# Design review: a minibinder against a halobacterial DUF3006 protein

The target was a DUF3006 domain-containing protein from Halobacteria.

Target sequence: MDGTYTGVIDRIEDGGIAVILLEENEQVIEQVDVPADRLPEPAQTDGGVLSVTFEEGEITSIEYRPDATRDRRESAQAKLDRLSEKLSDREE

The binding site combined one face of its long C-terminal helix with a neighbouring patch around an N-terminal strand. The binder was an 88-residue, three-helix miniprotein.

Starting sequence: SEAANERIRADTSRQFRGFIAEIGAYVANPHGPDSRERVARILRGLNALIAELERIARETRSERVRRLLLFVIELLRELIETVEEVSR

Folding the sequences together gives this model.
Amino acid sequence: MDGTYTGVIDRIEDGGIAVILLEENEQVIEQVDVPADRLPEPAQTDGGVLSVTFEEGEITSIEYRPDATRDRRESAQAKLDRLSEKLSDREE
Amino acid sequence: SEAANERIRADTSRQFRGFIAEIGAYVANPHGPDSRERVARILRGLNALIAELERIARETRSERVRRLLLFVIELLRELIETVEEVSR
């Protein structure tokens, strides 16, 4: 496995193992487990979107993607706001 | 009765908005040590509410209440989709 992939943190388990889901074309293609202290600090506390780079099957970098993290969370929140507004509009 | 119908409307609105708030909190921090349990609990609650509203919609004699409940059920299904998308 070579290249850079989008990763999202699925969970951080007791014992300090982070489970990262790798995505390609908006589909999960693989799961990798890494020690949580290998994550960038923002991801250790808040999760989020990562860039995970592989060379010769080994992870060589894990980078936090703050813009992508924010965009995903804002898009989901906007959908929640729209659904809440639909109910309010119907109740009027 | 109109009092019973208003109670159904008010309870439904309250519960839907409660899920909006709970899912909003999840979306703001969707990953953490217990995220799979959080997702499972949210999805169980959403499905349980849908089942309850479907039962009330079948039993009510009020067409207005029935249409409201069916509308909210569709919104709850969209909430389920949102939670599932974020949990990936």
């Amino acid at each position: 496995m070579d290249g850079t992939y989008t990763g999202v943190i699925d969970r951080i388990e007791d014992g300090g193992i982070a489970v990262i889901l790798l995505e390609e074309n908006e589909q999960v293609i693989e799961q990798v487990d890494v020690p949580a202290d290998r994550l960038p600090e923002p991801a250790q506390t808040d999760g989020g979107v990562l860039s995970v780079t592989f060379e010769e099957g080994e992870i060589t970098s894990i980078e936090y993607r703050p813009d992508a993290t924010r965009d995903r969370r804002e898009s989901a929140q906007a959908k929640l706001d729209r659904l809440s507004e639909k109910l309010s509009d119907r109740e009027e | 009765s109109e009092a019973a119908n208003e109670r159904i409307r008010a309870d439904t609105s309250r519960q839907f908005r409660g899920f909006i708030a709970e899912i909003g909190a999840y979306v703001a921090n969707p990953h953490g040590p217990d995220s799979r349990e959080r997702v499972a609990r949210i999805l169980r609650g959403l499905n349980a509410l849908i089942a309850e509203l479907e039962r009330i919609a079948r039993e009510t004699r009020s067409e207005r209440v029935r249409r409201l409940l069916l509308f909210v059920i569709e919104l709850l299904r969209e909430l389920i989709e949102t939670v599932e998308e974020v949990s990936r």

All structures and binding changes described here were computational predictions, not measurements.

Initially, binder helices 1 and 3 covered target A76, L80, L83 and L87, with salt bridges to target K86 and E91. Binder H31, in a loop, and R36, on helix 2, reached the target strand around I9 and D10. Each round modified the parent sequence, meaning the best design up to that point.

## 1. V27I/V86F

V27I/V86F gave a better predicted binder. On binder helix 1, I27 kept valine's contacts with target R73 and A76 and also reached L80. On helix 3, V86 had only grazed target A76, whereas F86 lay against R72, R73 and A76. Binder F86 and E85 also gained backbone hydrogen bonds to target R72. The larger side chains probably filled space along the target helix, though this round did not separate their contributions. Both were carried forward.

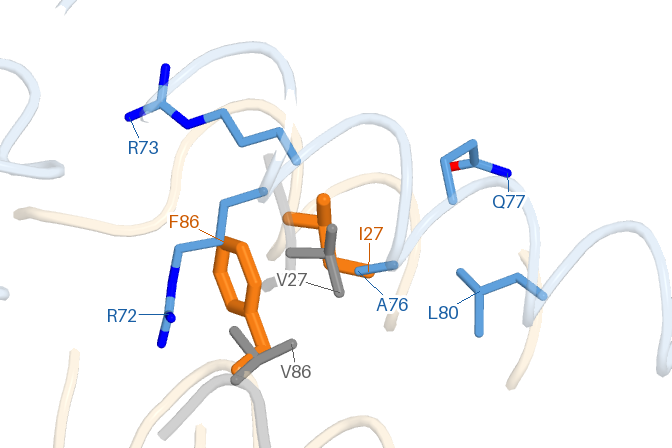
V27I/V86F, with old side chains in gray, new ones in orange, and target R72, R73, A76, Q77 and L80 in blue. Here and below, any dashes link polar atoms that lie close in one sampled model; the text follows the consensus of the predictions, so the two can differ.

## 2. H31I

H31I, in the binder loop, was predicted to be beneficial. Histidine had touched target I9, D46 and G47. Isoleucine contacted I9, I12 and G47 and formed a backbone-to-backbone hydrogen bond with I12. A branched aliphatic residue plausibly suited these target isoleucines and settled the loop against the strand. Although binder E85 lost its hydrogen bond to target R72, H31I joined the parent sequence.

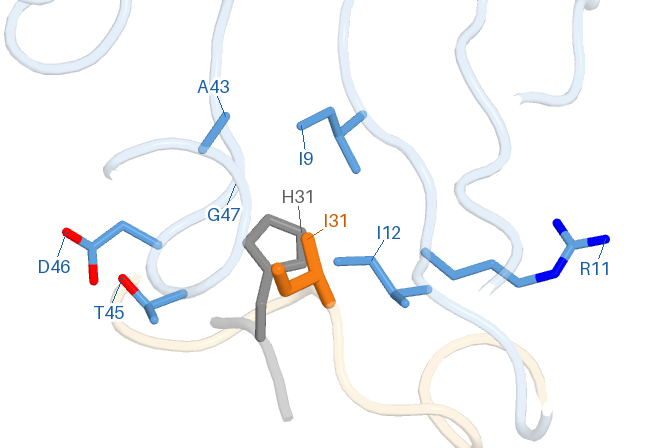
H31I beside target I9, I12, D46 and G47.

## 3. I27D

I27D made a far poorer predicted binder and was discarded. Isoleucine had rested against target R73, A76 and L80, but the variant could not be placed reliably on the target. Burying a carboxylate beside alanine and leucine would probably be costly, even with an arginine nearby.

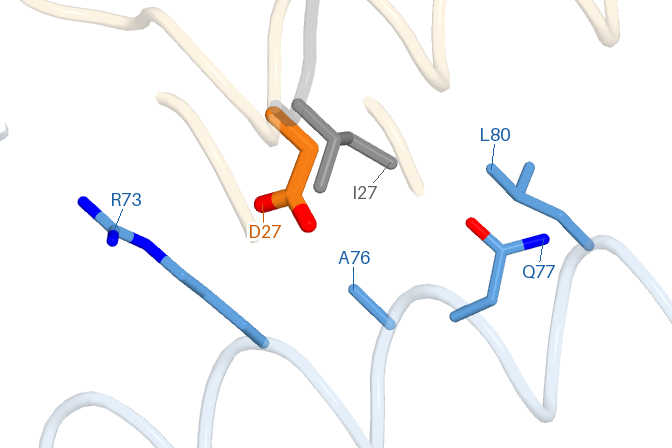
I27D with target R73, A76, Q77 and L80.

## 4. L79W

L79W, on binder helix 3, was predicted to be very harmful. Leucine had met target L83, while tryptophan left no dependable model of the complex. The indole may have been too bulky to fit where the helices met. The parent sequence kept L79.

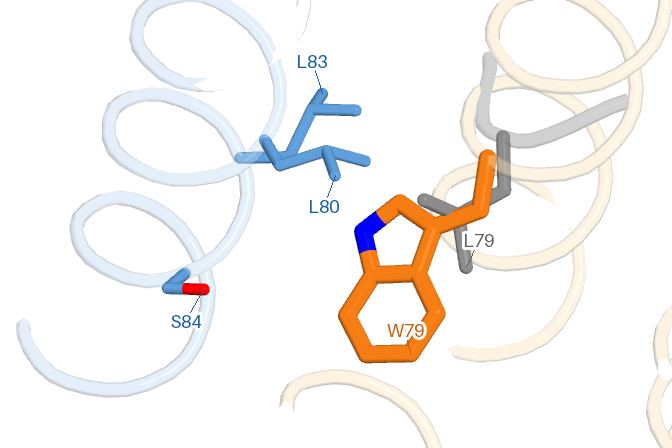
L79W near target L80, L83 and S84.

## 5. P30W/S87Y

The pair P30W/S87Y was predicted to be strongly deleterious and was dropped. Binder P30, in the loop, and S87, ending helix 3, had both brushed target D10, with P30 also skimming R73. The variant's binding arrangement was uncertain. Crowding by either aromatic ring, or loss of proline's restraint on the loop, could have been responsible.

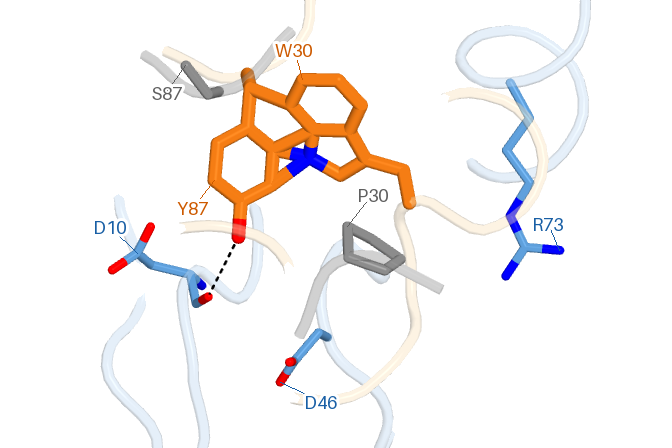
P30W/S87Y with target D10, D46 and R73.

## 6. E78F

E78F, on binder helix 3, was predicted to be neutral. Phenylalanine preserved the contact with target L83 but gave up glutamate's salt bridge to K86. Either that bridge contributed little or the added nonpolar surface offset its loss. The substitution was not adopted.

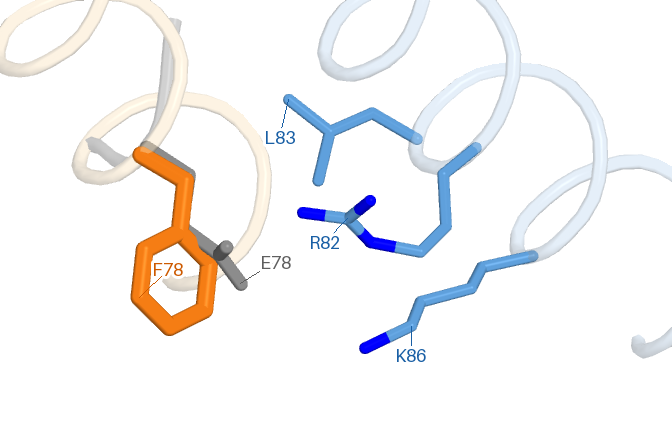
E78F alongside target R82, L83 and K86.

## 7. R17N/L68F

R17N/L68F left predicted binding about the same, and the parent sequence stood. On binder helix 1, R17 had made a hydrogen bond to target S88 and a salt bridge to E91; the shorter asparagine only approached S84 and L87. On helix 3, position 68 exchanged target R90 for L87. Binder R88 also lost contact with target V28. This round alone could not distinguish two neutral substitutions from opposing effects.

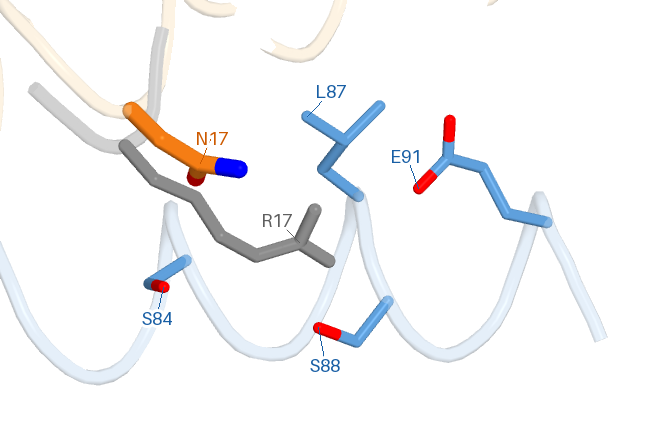
R17N with target S84, L87, S88 and E91.

## 8. R17N

On its own, R17N was predicted to be harmless. The bonds to target S88 and E91 again disappeared, leaving a faint contact with S84. They therefore seemed dispensable even without L68F, perhaps because water competes well for peripheral polar groups. With nothing gained, R17 stayed.

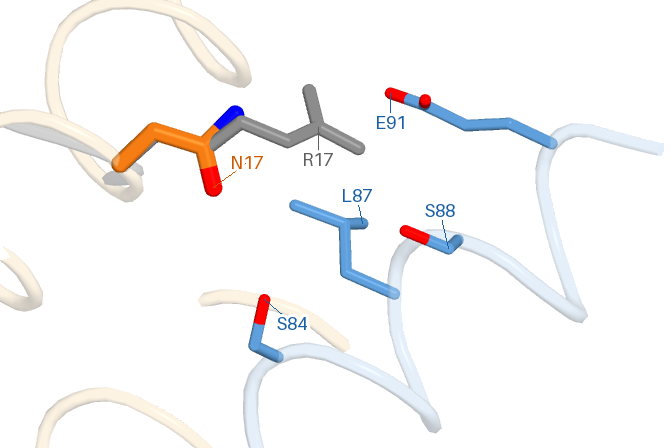
R17N near target S84, L87, S88 and E91.

## 9. L75F

L75F produced a poorer predicted binder and was rejected. From binder helix 3, leucine had contacted target K86 and L87, whereas phenylalanine met L83 and K86. Binder F71 lost its contact with target K86, as binder E78 did its salt bridge. The ring probably disturbed a closely fitted group of side chains.

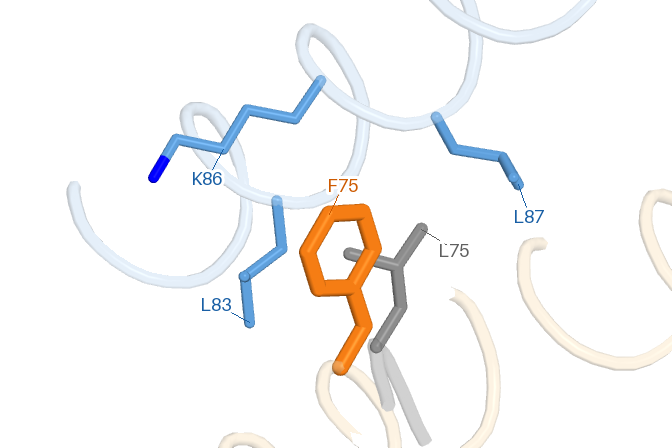
L75F among target L83, K86 and L87.

## 10. R17G/F86V

R17G/F86V was a much poorer predicted binder, so neither substitution was kept. Binder G17 made no lasting target contact. V86 barely reached target A76, giving up phenylalanine's contacts with R72 and R73, including the backbone hydrogen bond.

Elsewhere, binder S13, I31 and R88 lost their polar bonds to target E91, I12 and E23, respectively, while binder I31 and F71 picked up target D46 and L87. Since R17N had been tolerated, losing the F86 ring was a plausible cause, but glycine could also have destabilized helix 1.

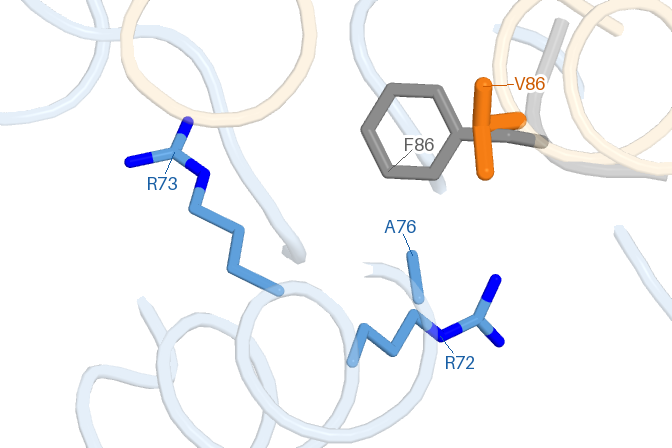
F86V beside target R72, R73 and A76.

## 11. I20V

I20V, on binder helix 1, had essentially no effect on predicted binding. Isoleucine had leaned on target L80, while valine only skimmed L80 and S84. Binder I23 and I27 also covered target L80, which may have made one methylene expendable. The parent sequence retained I20.

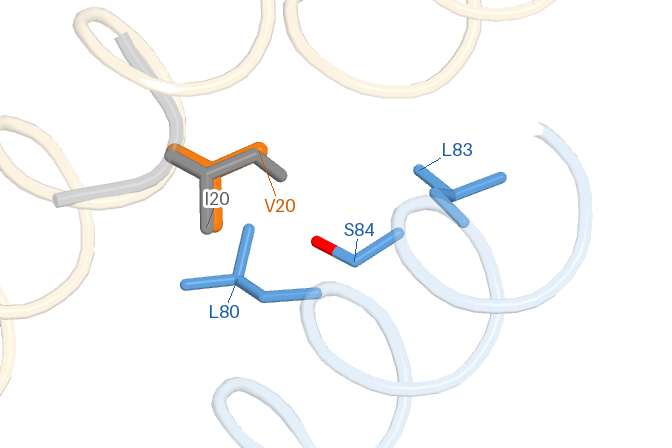
I20V with target L80, L83 and S84.

## 12. F16N

F16N, on binder helix 1, was predicted to be severely harmful and was discarded. Phenylalanine had spanned target L83 and L87, but asparagine reached only L87. A small polar amide was probably a poor cover for these leucines.

The changes spread across the interface: binder R9 lost its salt bridge to target E91, binder I27 its contact with target L80, and binder I31 its hydrogen bond to target I12. New contacts from binder S13, I20 and I31 to target E91, S84 and D46, respectively, did not compensate.

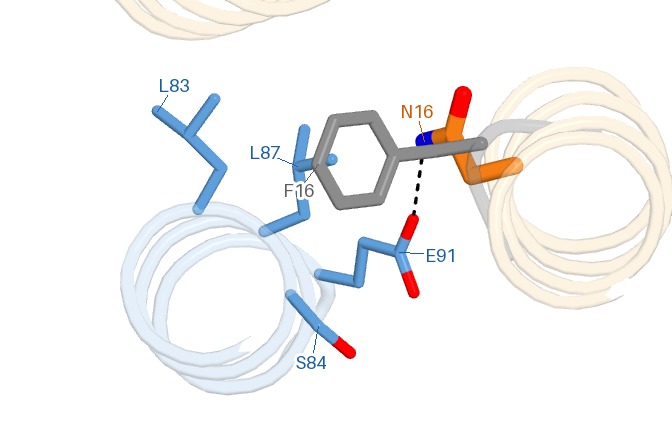
F16N near target L83, S84, L87 and E91.

## 13. L68F

The prediction for L68F alone was neutral. Phenylalanine maintained leucine's contact with target R90 and added L87, which binder R17 now touched as well. This end of the interface apparently had room for a ring but gained little from it, and L68 remained.

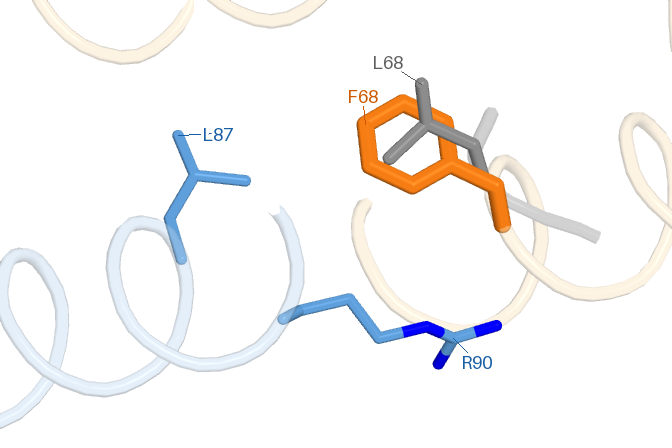
L68F alongside target L87 and R90.

## 14. I27V/R36A

Together, I27V/R36A were predicted to be deleterious and were not retained. Binder V27 still met target R73 and A76 but fell short of L80. On helix 2, A36 gave up arginine's salt bridge to target D10, although it also removed a positive charge close to target R11. Binder I31 lost its backbone bond to target I12. Reduced nonpolar contact, weaker anchoring at the strand, or both could explain the result.

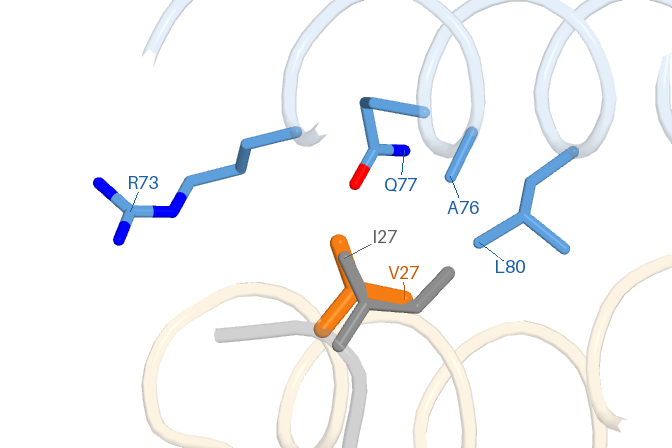
I27V with target R73, A76, Q77 and L80.

## 15. R9N

R9N, early in binder helix 1, was predicted to be harmless but was not carried forward. Arginine's salt bridge to target E91 vanished, and asparagine found no stable partner. Binder S13 and R17 also engaged target E91, so the bridge was probably redundant.

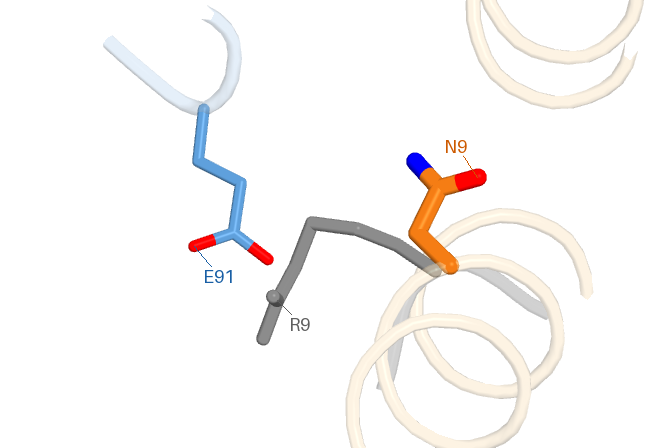
R9N near target E91.

## 16. I31F

With I31F, the design became a poorer predicted binder. Phenylalanine kept the contacts with target I9, I12 and G47 and added R11, T45 and D46, but the backbone hydrogen bond to I12 was lost. Histidine had lacked that bond too, suggesting that a ring here held the loop in a less favorable position despite touching the target. I31 was retained.

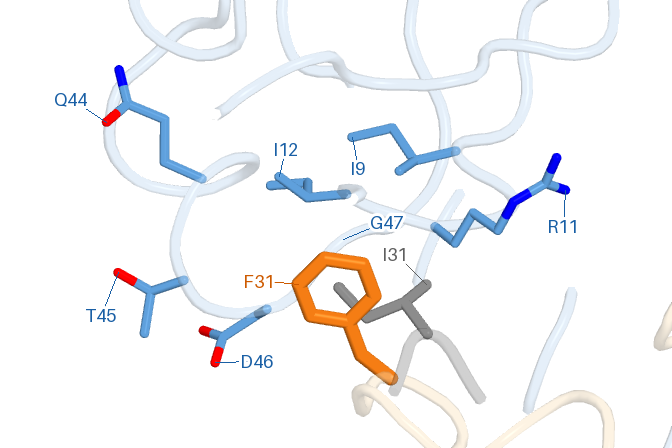
I31F among target I9, R11, I12, T45, D46 and G47.

## 17. R36Y/F71Y

R36Y/F71Y was predicted to be harmful and was rejected. Binder Y36 lost the salt bridge to target D10 and made no persistent contact, while Y71, on helix 3, met target K86 and R90 as phenylalanine had. As in round 14, replacing R36 coincided with loss of the bond between binder I31 and target I12. This suggested that R36 helped anchor the loop, although it was never changed alone and the added hydroxyl at position 71 might also have mattered.

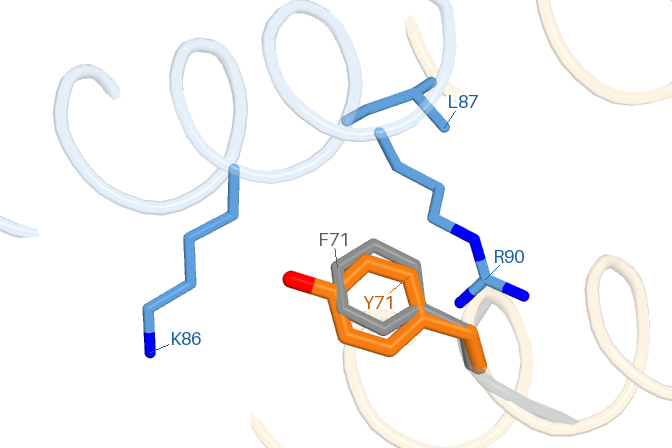
F71Y beside target K86, L87 and R90.

## The final design and what the target wants

The best design was V27I/H31I/V86F, the parent sequence from round 2 onward. It was a far better predicted binder than the start, with a confidently modelled interface.

Final sequence: SEAANERIRADTSRQFRGFIAEIGAYIANPIGPDSRERVARILRGLNALIAELERIARETRSERVRRLLLFVIELLRELIETVEEFSR

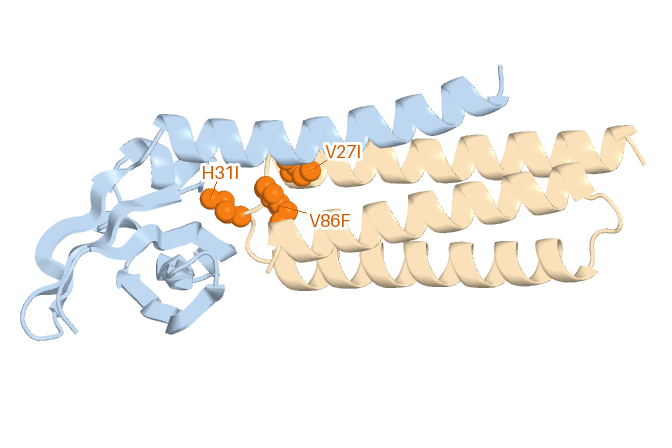
The final complex, with the target in pale blue, the binder in pale orange and side chains that differ from the start as orange spheres.

The predictions favored well-fitted nonpolar cover along the target helix. Binder F16 spanned target L83 and L87, supported by leucines at binder positions 75 and 79. Isoleucine at 27 and phenylalanine at 86, beneficial as a pair, covered the target from R72 to L80. At the strand, the predictions preferred a branched aliphatic residue at binder position 31, with its backbone bonded to target I12, and probably an arginine at 36 to pair with target D10.

Binder positions 9, 17 and 78 each gave up a salt bridge without predicted cost, while 20 accepted valine and 68 phenylalanine. The predictions argued against aspartate or asparagine in the nonpolar face, as tried at 27 and 16 respectively, and against aromatic rings at 31, 75 and 79, or at 30 and 87 together. Overall, they favored side chains that filled the available space while leaving neighbouring contacts and the loop's backbone bond intact.